# Designing a minibinder along the strands of pilin

A proline sits where a short loop of pilin, a protein from the Vibrionaceae, runs into a β-strand. That strand and the one before the loop form the site for a 76-residue minibinder.

Target sequence: MNEWKKGLVLFSAMLSPLAMADWQVDVNFEIDRAGKHQRAQSSVSLIPGEETILFENSQQHGVLIGKAELLEVTADEVKISLLIQEQCSDGKWRTIMSPVVQAGLNAPTSIECANTQRDELASLKVEITSV

Starting binder: GRPRIILYYELFDLEDDDDVYAIFNFYPSDDDDDDRPYATLYANFNKDDPPRFTLVDADGNEHEIDSLDEIEAILQ

The two are predicted to dock like this:
């Protein structure tokens, strides 16, 4: 149940002057498909163990959603699960990318995927920082 | 310290002739002046074949790998 986690978030926000650790993900996503270009850029705070919406873009031909979950955090590394998916005009969801990455804090990771059948090139850049 | 690379990547909804080529770039966490990755992973996904991976280290050496578990040992 998410009610306990939501309460924890509010408590942490109230204690910000007490130097509680916060994590921020910076995301840049681009996709070119059949000559059409879409972008999404987001900077959001993450709570470990909680799925967070990074962006949700509605376009004439569909909905593009990015989601992240911070799976593990140590002193200098993070493990993050990312999910970029679209809802097509027929209402079906398609996953564009679903990486799980373990990388250092302040260490960008970029992912590029090319799908020749769909004439599609997608690019994701992600970096986690502590604030 | 150098981050470890653990990667899980699943592509659902592949059509019979889909061919997905992916490039993953991993950057050092403590090097603000270096815009080069310390490792690049190339992968090809399709419906019929198990994926094959090529890892390129910071020196430009290519390593063919069958499992992502091999990455940490190669990069040290």
């Amino acid at each position: 149940m998410n009610e306990w986690k939501k309460g924890l978030v509010l408590f942490s926000a109230m204690l910000s002057p007490l130097a509680m650790a916060d994590w921020q993900v910076d995301v840049n996503f681009e996709i070119d498909r059949a000559g059409k270009h879409q972008r999404a850029q987001s900077s959001v705070s993450l709570i470990p163990g909680e799925e967070t919406i990074l962006f949700e873009n509605s376009q004439q031909h569909g909905v593009l959603i990015g989601k992240a979950e911070l799976l593990e955090v140590t002193a200098d590394e993070v493990k993050i699960s990312l999910l970029i998916q679209e809802q097509c005009s027929d209402g079906k969801w398609r996953t564009i990318m679903s990486p799980v990455v373990q990388a250092g804090l302040n260490a960008p990771t970029s992912i590029e995927c090319a799908n020749t059948q769909r004439d599609e090139l997608a690019s994701l850049k992600v970096e986690i920082t502590s604030v | 310290g150098r981050p470890r690379i653990i990667l899980y990547y699943e592509l659902f909804d592949l059509e019979d002739d889909d061919d997905v080529y992916a490039i993953f770039n991993f950057y050092p966490s403590d090097d603000d002046d270096d815009d080069r990755p310390y490792a690049t992973l190339y992968a090809n996904f399709n419906k019929d074949d198990p994926p094959r991976f090529t890892l390129v280290d910071a020196d430009g050496n290519e390593h063919e790998i069958d499992s992502l578990d091999e990455i940490e040992a190669i990069l040290q």

The binder's second strand pairs with the target from that proline, P108, to A114, while its first strand lies against target S98 to Q102. Every structure and outcome here is computed, with designs judged on their modelled interface rather than by experiment. Each trial mutates the parent, meaning the best design so far.

## The paired strands

What do Y8W in the first strand and A22I and F24L in the second do together?

Prediction: The modelled interaction gets weaker, and the parent stays. W8 still packs on target V100 but lacks the backbone hydrogen bond Y8 makes there. I22 reaches target N115, while L24 only grazes I111, which F24 packs against. The second strand also slides, with binder I23 pairing with A114 instead of E112, so these size changes may suit the original alignment poorly.

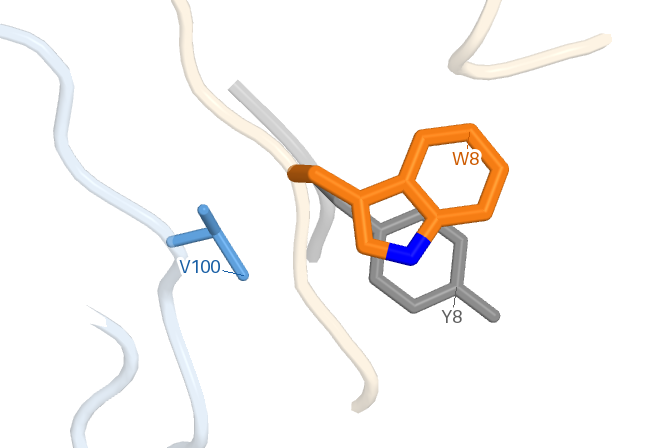
Y8W beside target V100, with the old side chain in gray, the new one in orange and target residues in blue. Throughout, dashed lines are the polar contacts of just the one model drawn; a bond that most other predictions lack is treated as absent in the text.

What about A22G alone?

Prediction: It is strongly disfavored by the calculation, which finds no reliable binding pose. Binder A22 only brushes target E112 and C113, so little direct contact is at stake. Glycine's flexibility may instead unsettle the strand.

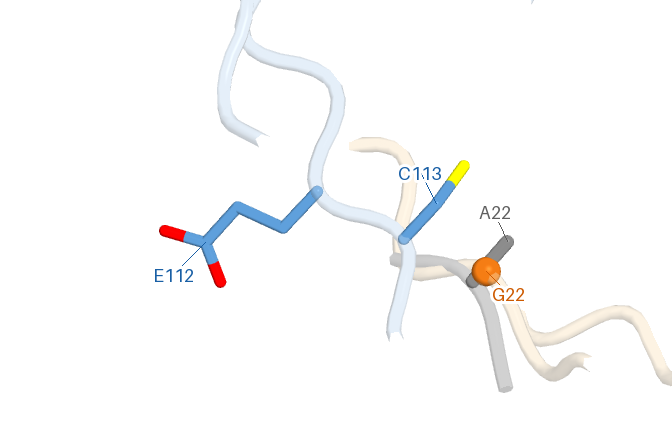
A22G near target E112 and C113.

## The rim of the interface

How do the loop mutations P3H, D18N and S29F fare?

Prediction: They come out far behind, with no dependable model of the complex. In the parent, D18 packs on target Q117, while P3 skims E77 and A103, and S29 skims the G104–A107 loop. Lost rigidity, lost charge or added bulk could each be responsible.

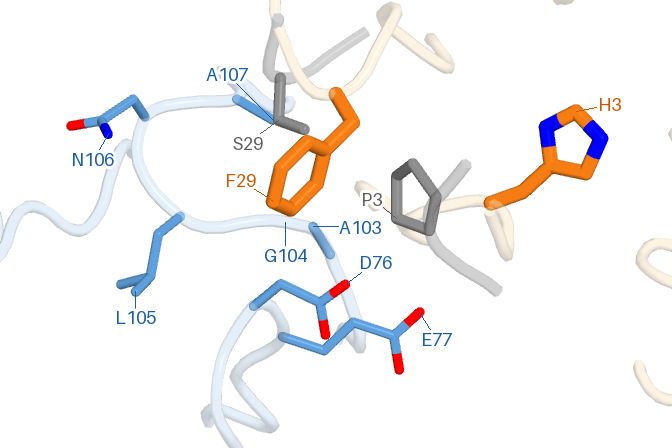
S29F and P3H, laid onto the parent's pose, near target E77, A103 and G104–A107.

What happens with P3K and L7R?

Prediction: A large predicted loss follows, and the binder's placement becomes uncertain. First-strand L7, like P3, hardly meets the target, lying beside P99 and V100. Positive charge may be unwelcome by those nonpolar residues, though the mutations cannot be separated.

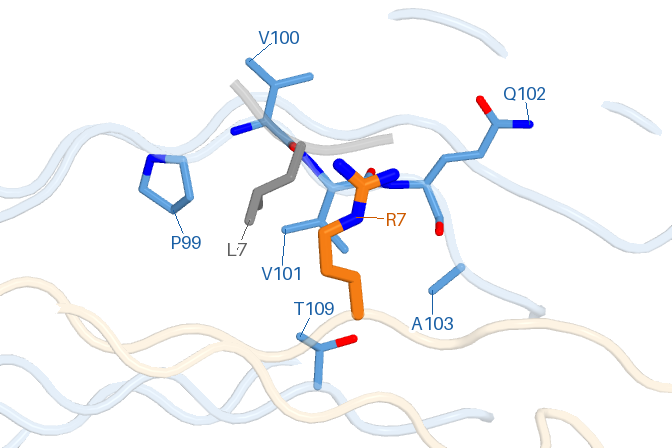
L7R, laid onto the parent's pose, near target P99–A103 and T109.

And if P3H is paired with D17L?

Prediction: This is predicted to be very damaging, again leaving no trustworthy pose. Binder D17, in a loop, only grazes target Q117. Every variant replacing P3 has fared badly, hinting that its rigid ring matters, but each carries other mutations too.

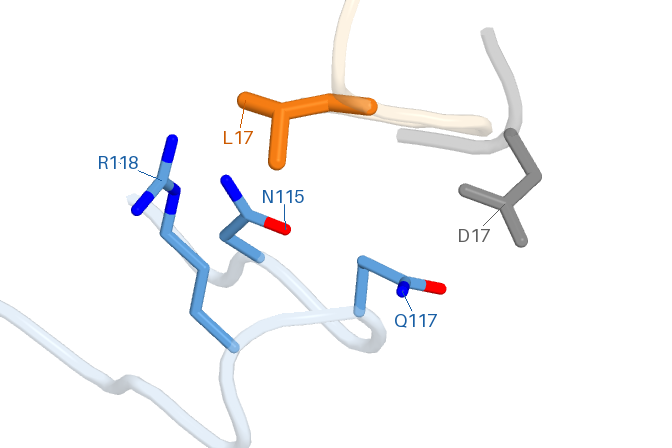
D17L, laid onto the parent's pose, near target N115, Q117 and R118.

What is the effect of I6V with D18K?

Prediction: The calculation heavily disfavors the pair and cannot place the binder with confidence. Valine shortens a first-strand side chain that packs on target Q102. Lysine reverses the charge of a residue resting on Q117, where the neighboring target R118 might repel it.

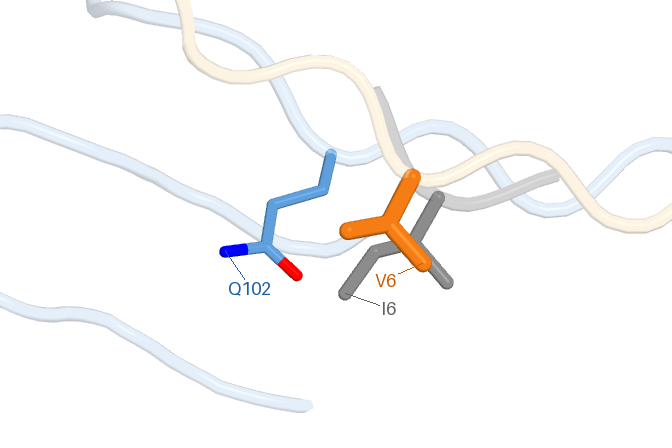
I6V beside target Q102.

How does the binder take L7M, D19L, Y27I and S29Y?

Prediction: It falls far behind in the prediction and has no convincing pose, so the starting design remains the parent. Of the replaced residues, only Y27 has a substantial contact, packing on target P108 and hydrogen bonding to its backbone. Aromatic rings often stack well on proline, which isoleucine cannot imitate, but the other mutations may contribute.

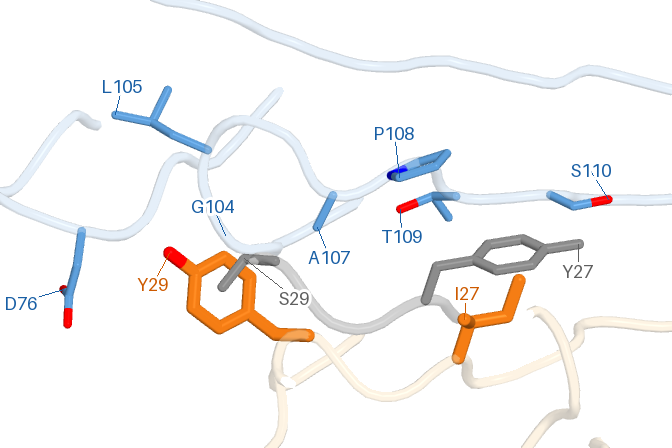
S29Y and Y27I near target L105, A107 and P108–S110.

## The second strand and its flanking loops

What do D18E and I23R bring?

Prediction: The modelled interaction gets stronger, and this variant becomes the parent. The longer E18 keeps the packing on target Q117 and adds packing and a salt bridge with R118. R23 retains the backbone hydrogen bond to target E112 and also forms a salt bridge with it. Binder V20 gains packing on C113 as well. Matching opposite charges plausibly explains the result, though neither mutation is tested alone.

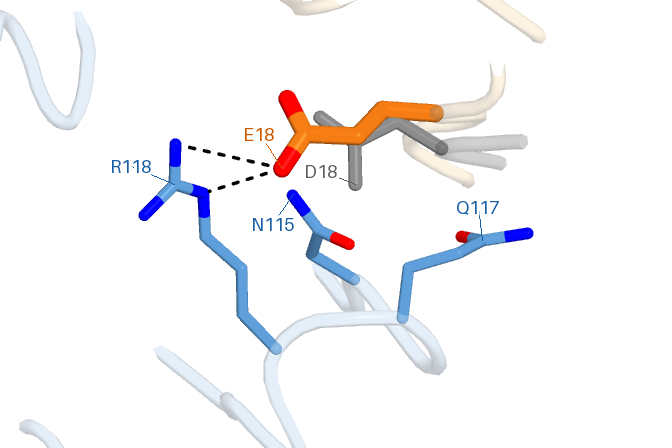
D18E near target N115, Q117 and R118.

What about P28R and S29F, just past the second strand?

Prediction: They come out behind, and neither is kept. P28 lightly touches target N106–P108, whereas R28 finds no lasting contact. F29 packs on N106 and A107 but gives up the hydrogen bond from S29 to the L105 backbone. A large ring may be an awkward fit against this loop.

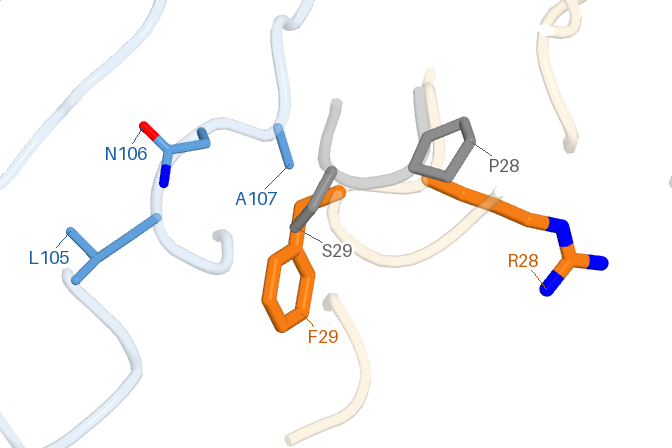
S29F and P28R near target L105, N106 and A107.

How does V20P affect the second strand?

Prediction: The result is a large predicted loss. Binder V20 packs on target C113 and N115, and proline keeps only N115. Despite new contacts with A114 and R118, the far end of the strand loosens: binder F26 leaves T109, and Y27 loses its backbone bond to P108. Proline's constrained backbone probably distorts the strand.

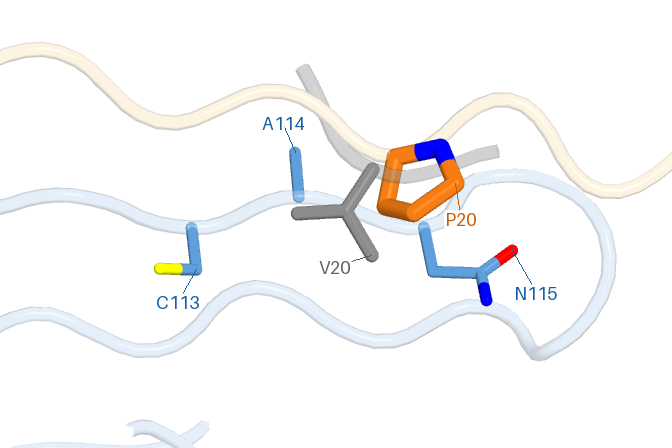
V20P beside target C113, A114 and N115.

## The first strand and the turns

What comes of I5S, Y8E and E10F in the first strand, with Y21D in the second?

Prediction: The combination is favored by the calculation and becomes the parent. Where I5 only brushes target Q102, S5 nestles against A103 and A107 and hydrogen bonds to T109 and the P108 backbone. E8 keeps the backbone bond to V100 and packs on K79, V100 and Q102, placing an acid by a lysine. F10 replaces a scarcely engaged glutamate and covers the nonpolar M97, P99, I111 and C113. D21 preserves the backbone bond to A114.

Backbone pairing also spreads, joining binder Y9 to V100, L11 to S98 and D13 to T95, although some contact with P99 and Q117 is lost. The credit belongs to the set.

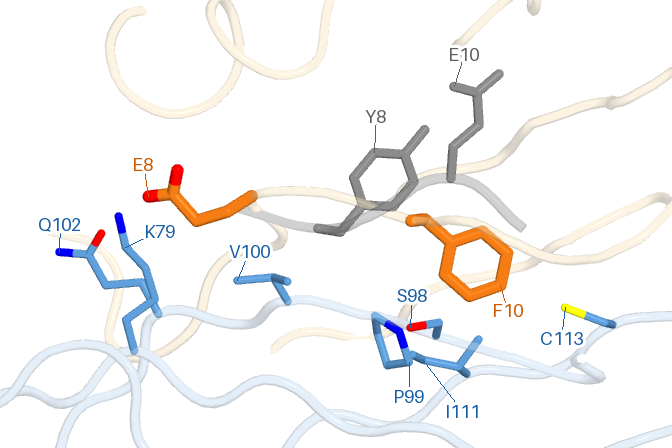
Y8E and E10F among target K79, P99, V100, Q102, I111 and C113.

What does P28L do by itself?

Prediction: It comes out ahead and is carried forward. Like the proline, binder L28 makes only glancing contact with target N106 and A107, so the contacts do not explain the gain.

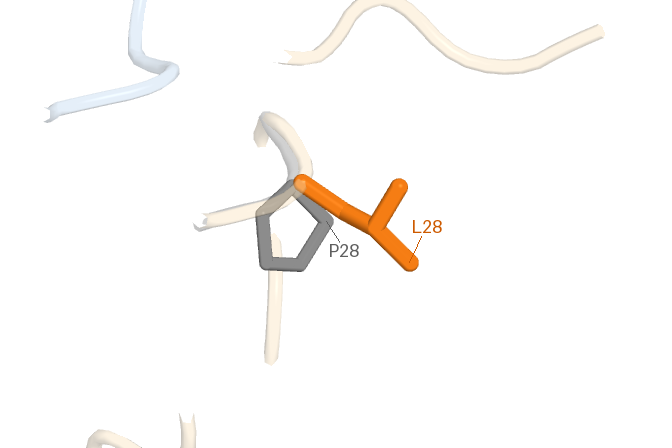
P28L, with no target residue close enough to be drawn.

How do F12T, S29A and F53Y perform?

Prediction: They are predicted to be advantageous, giving a new parent. In the loop after the first strand, F12 merely skims target T95–M97, whereas T12 hydrogen bonds to the I96 backbone. A29 trades the serine's bond to L105 for packing on N106 and A107, perhaps fitting more easily than the rings tried there. Position 53, in the fourth strand, has no steady target contact before or after. Binder E18 also regains its packing on Q117.

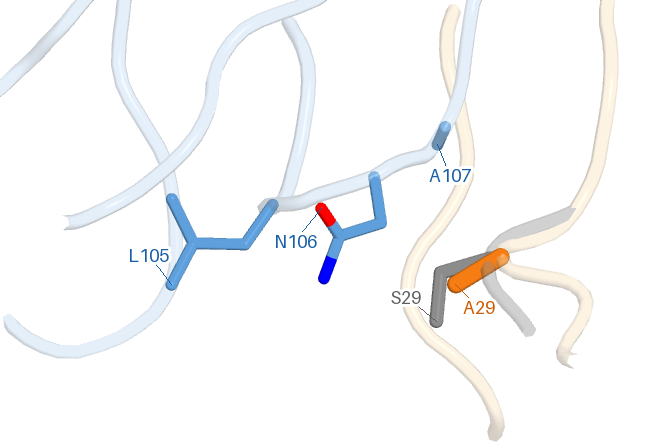
S29A beside target L105, N106 and A107.

## The two ends of the site

What follows from D17A, E18P and F24N?

Prediction: The modelled interaction gets much weaker, and the parent stays. A17 loses a faint contact with target Q117. P18 hardly reaches Q117 and forfeits the R118 salt bridge. N24 still packs on I111 and adds a hydrogen bond to T109, but first-strand contacts with P108, Q102 and M97 disappear. Losing both the acid and the aromatic ring is a plausible cause.

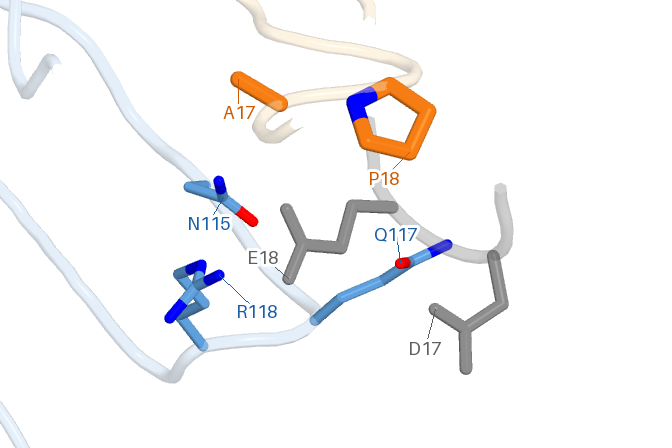
E18P and D17A near target N115, Q117 and R118.

What about R4Q, just before the first strand?

Prediction: The calculation disfavors it. Q4 packs on target A103 and hydrogen bonds to T109, but R4's backbone bond to G104 is gone, as is the packing of binder P3 on G104. Arginine may help hold this loop in place, though the contacts do not show how.

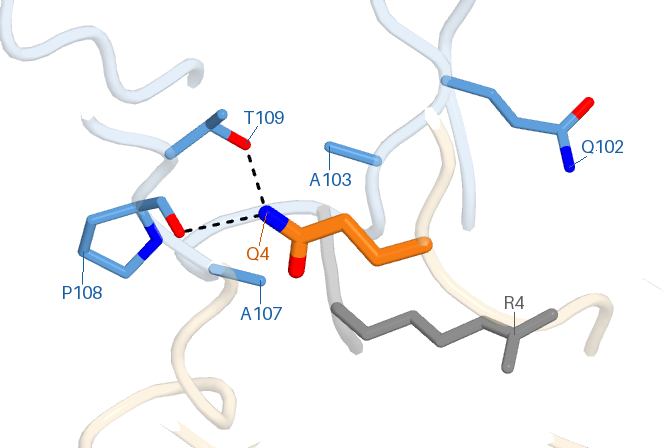
R4Q, with the old binder laid onto the new pose, near target Q102, A103 and A107–T109.

How does the parent respond to S5I, E8P, L11P and E18D?

Prediction: The variant lands far behind in the prediction. The pose shifts, and I5 packs on target I111 without the serine's hydrogen bonds. P8 loses the V100 backbone bond and the K79 salt bridge that E8 makes in this parent, and P11 loses contact with T95 and S98. The shorter D18 contacts Q117 but not R118. Proline has no backbone NH to donate, so disrupted strand pairing is a likely contributor.

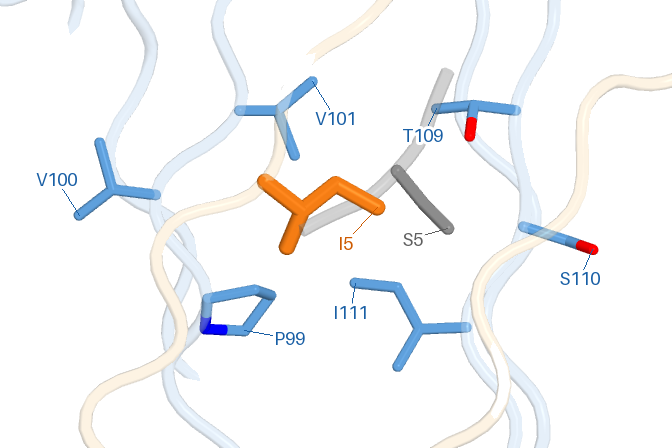
S5I, with the old binder laid onto the new pose, near target P99–V101 and T109–I111.

What do S5Y, E15D, E18Q and E72Q do?

Prediction: They bring a large predicted loss. Y5 packs on target A103 but lacks the bonds to P108 and T109. Q18 hydrogen bonds to N115, Q117 and R118, yet being neutral cannot form the salt bridge. D15 in the loop and Q72 in the helix lose faint contacts with R118 and Q102, respectively. Positions 5 and 18 seem the likeliest causes.

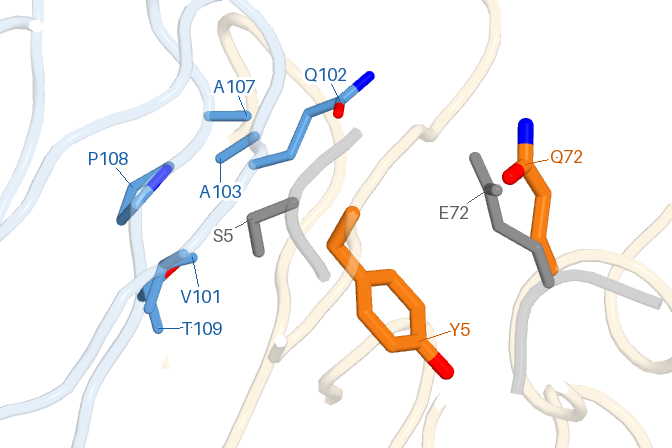
S5Y and E72Q near target Q102, A103 and A107–T109.

And the loop mutations R4G and D19E?

Prediction: The pair comes out behind and is not kept. E19 gains a hydrogen bond involving the backbone with target Q117, where D19 only skims A114–T116. G4 loses the backbone bond to G104, which binder R2 takes over. Although S5 gains pairing with Q102, it loses contact with A107 and P108. As with R4Q, replacing the arginine seems to rearrange this end.

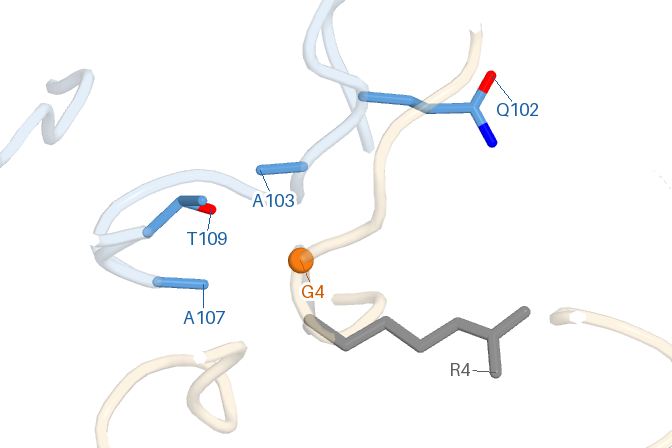
R4G near target Q102, A103, A107 and T109.

## What this site asks of a binder

The best design carries I5S, Y8E, E10F, F12T, D18E, Y21D, I23R, P28L, S29A and F53Y. It comes out far ahead of the start in the prediction, with a confidently modelled interface.

Final binder: GRPRSILEYFLTDLEDDEDVDARFNFYLADDDDDDRPYATLYANFNKDDPPRYTLVDADGNEHEIDSLDEIEAILQ

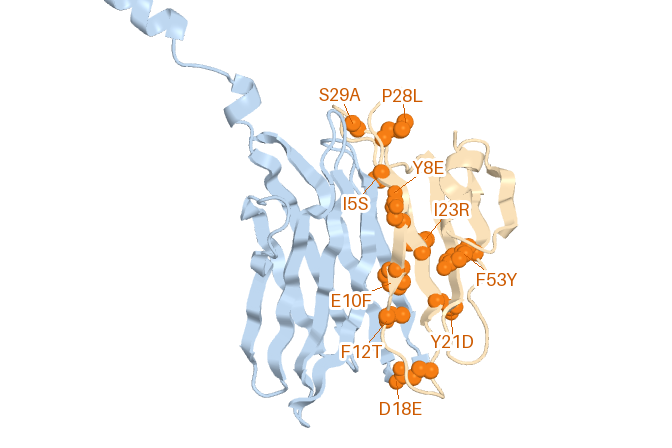
The final complex, with the target in pale blue, the binder in pale orange and side chains that differ from the start as orange spheres.

The predictions favor backbone pairing along both target strands, from T95 to Q102 and from P108 to A114. They favor nonpolar cover from binder F10 over M97, P99 and C113, with V20 on C113, F24 on I111 and Y27 on P108. Around this, the favored designs match charges: binder E8 with K79, R23 with E112, and E18, with its long acidic side chain, with R118.

By the target's A103–T109 stretch, the calculation prefers small residues at binder positions 5 and 29, with R4 retained and leucine at 28. Threonine at 12 supplies a hydrogen bond to I96. The predictions argue against proline or glycine within the pairing strands, bulky rings at 5 or 29, and shortening or neutralizing E18. Only A22G, V20P, P28L and R4Q are tested singly, so the other preferences are inferred from combinations.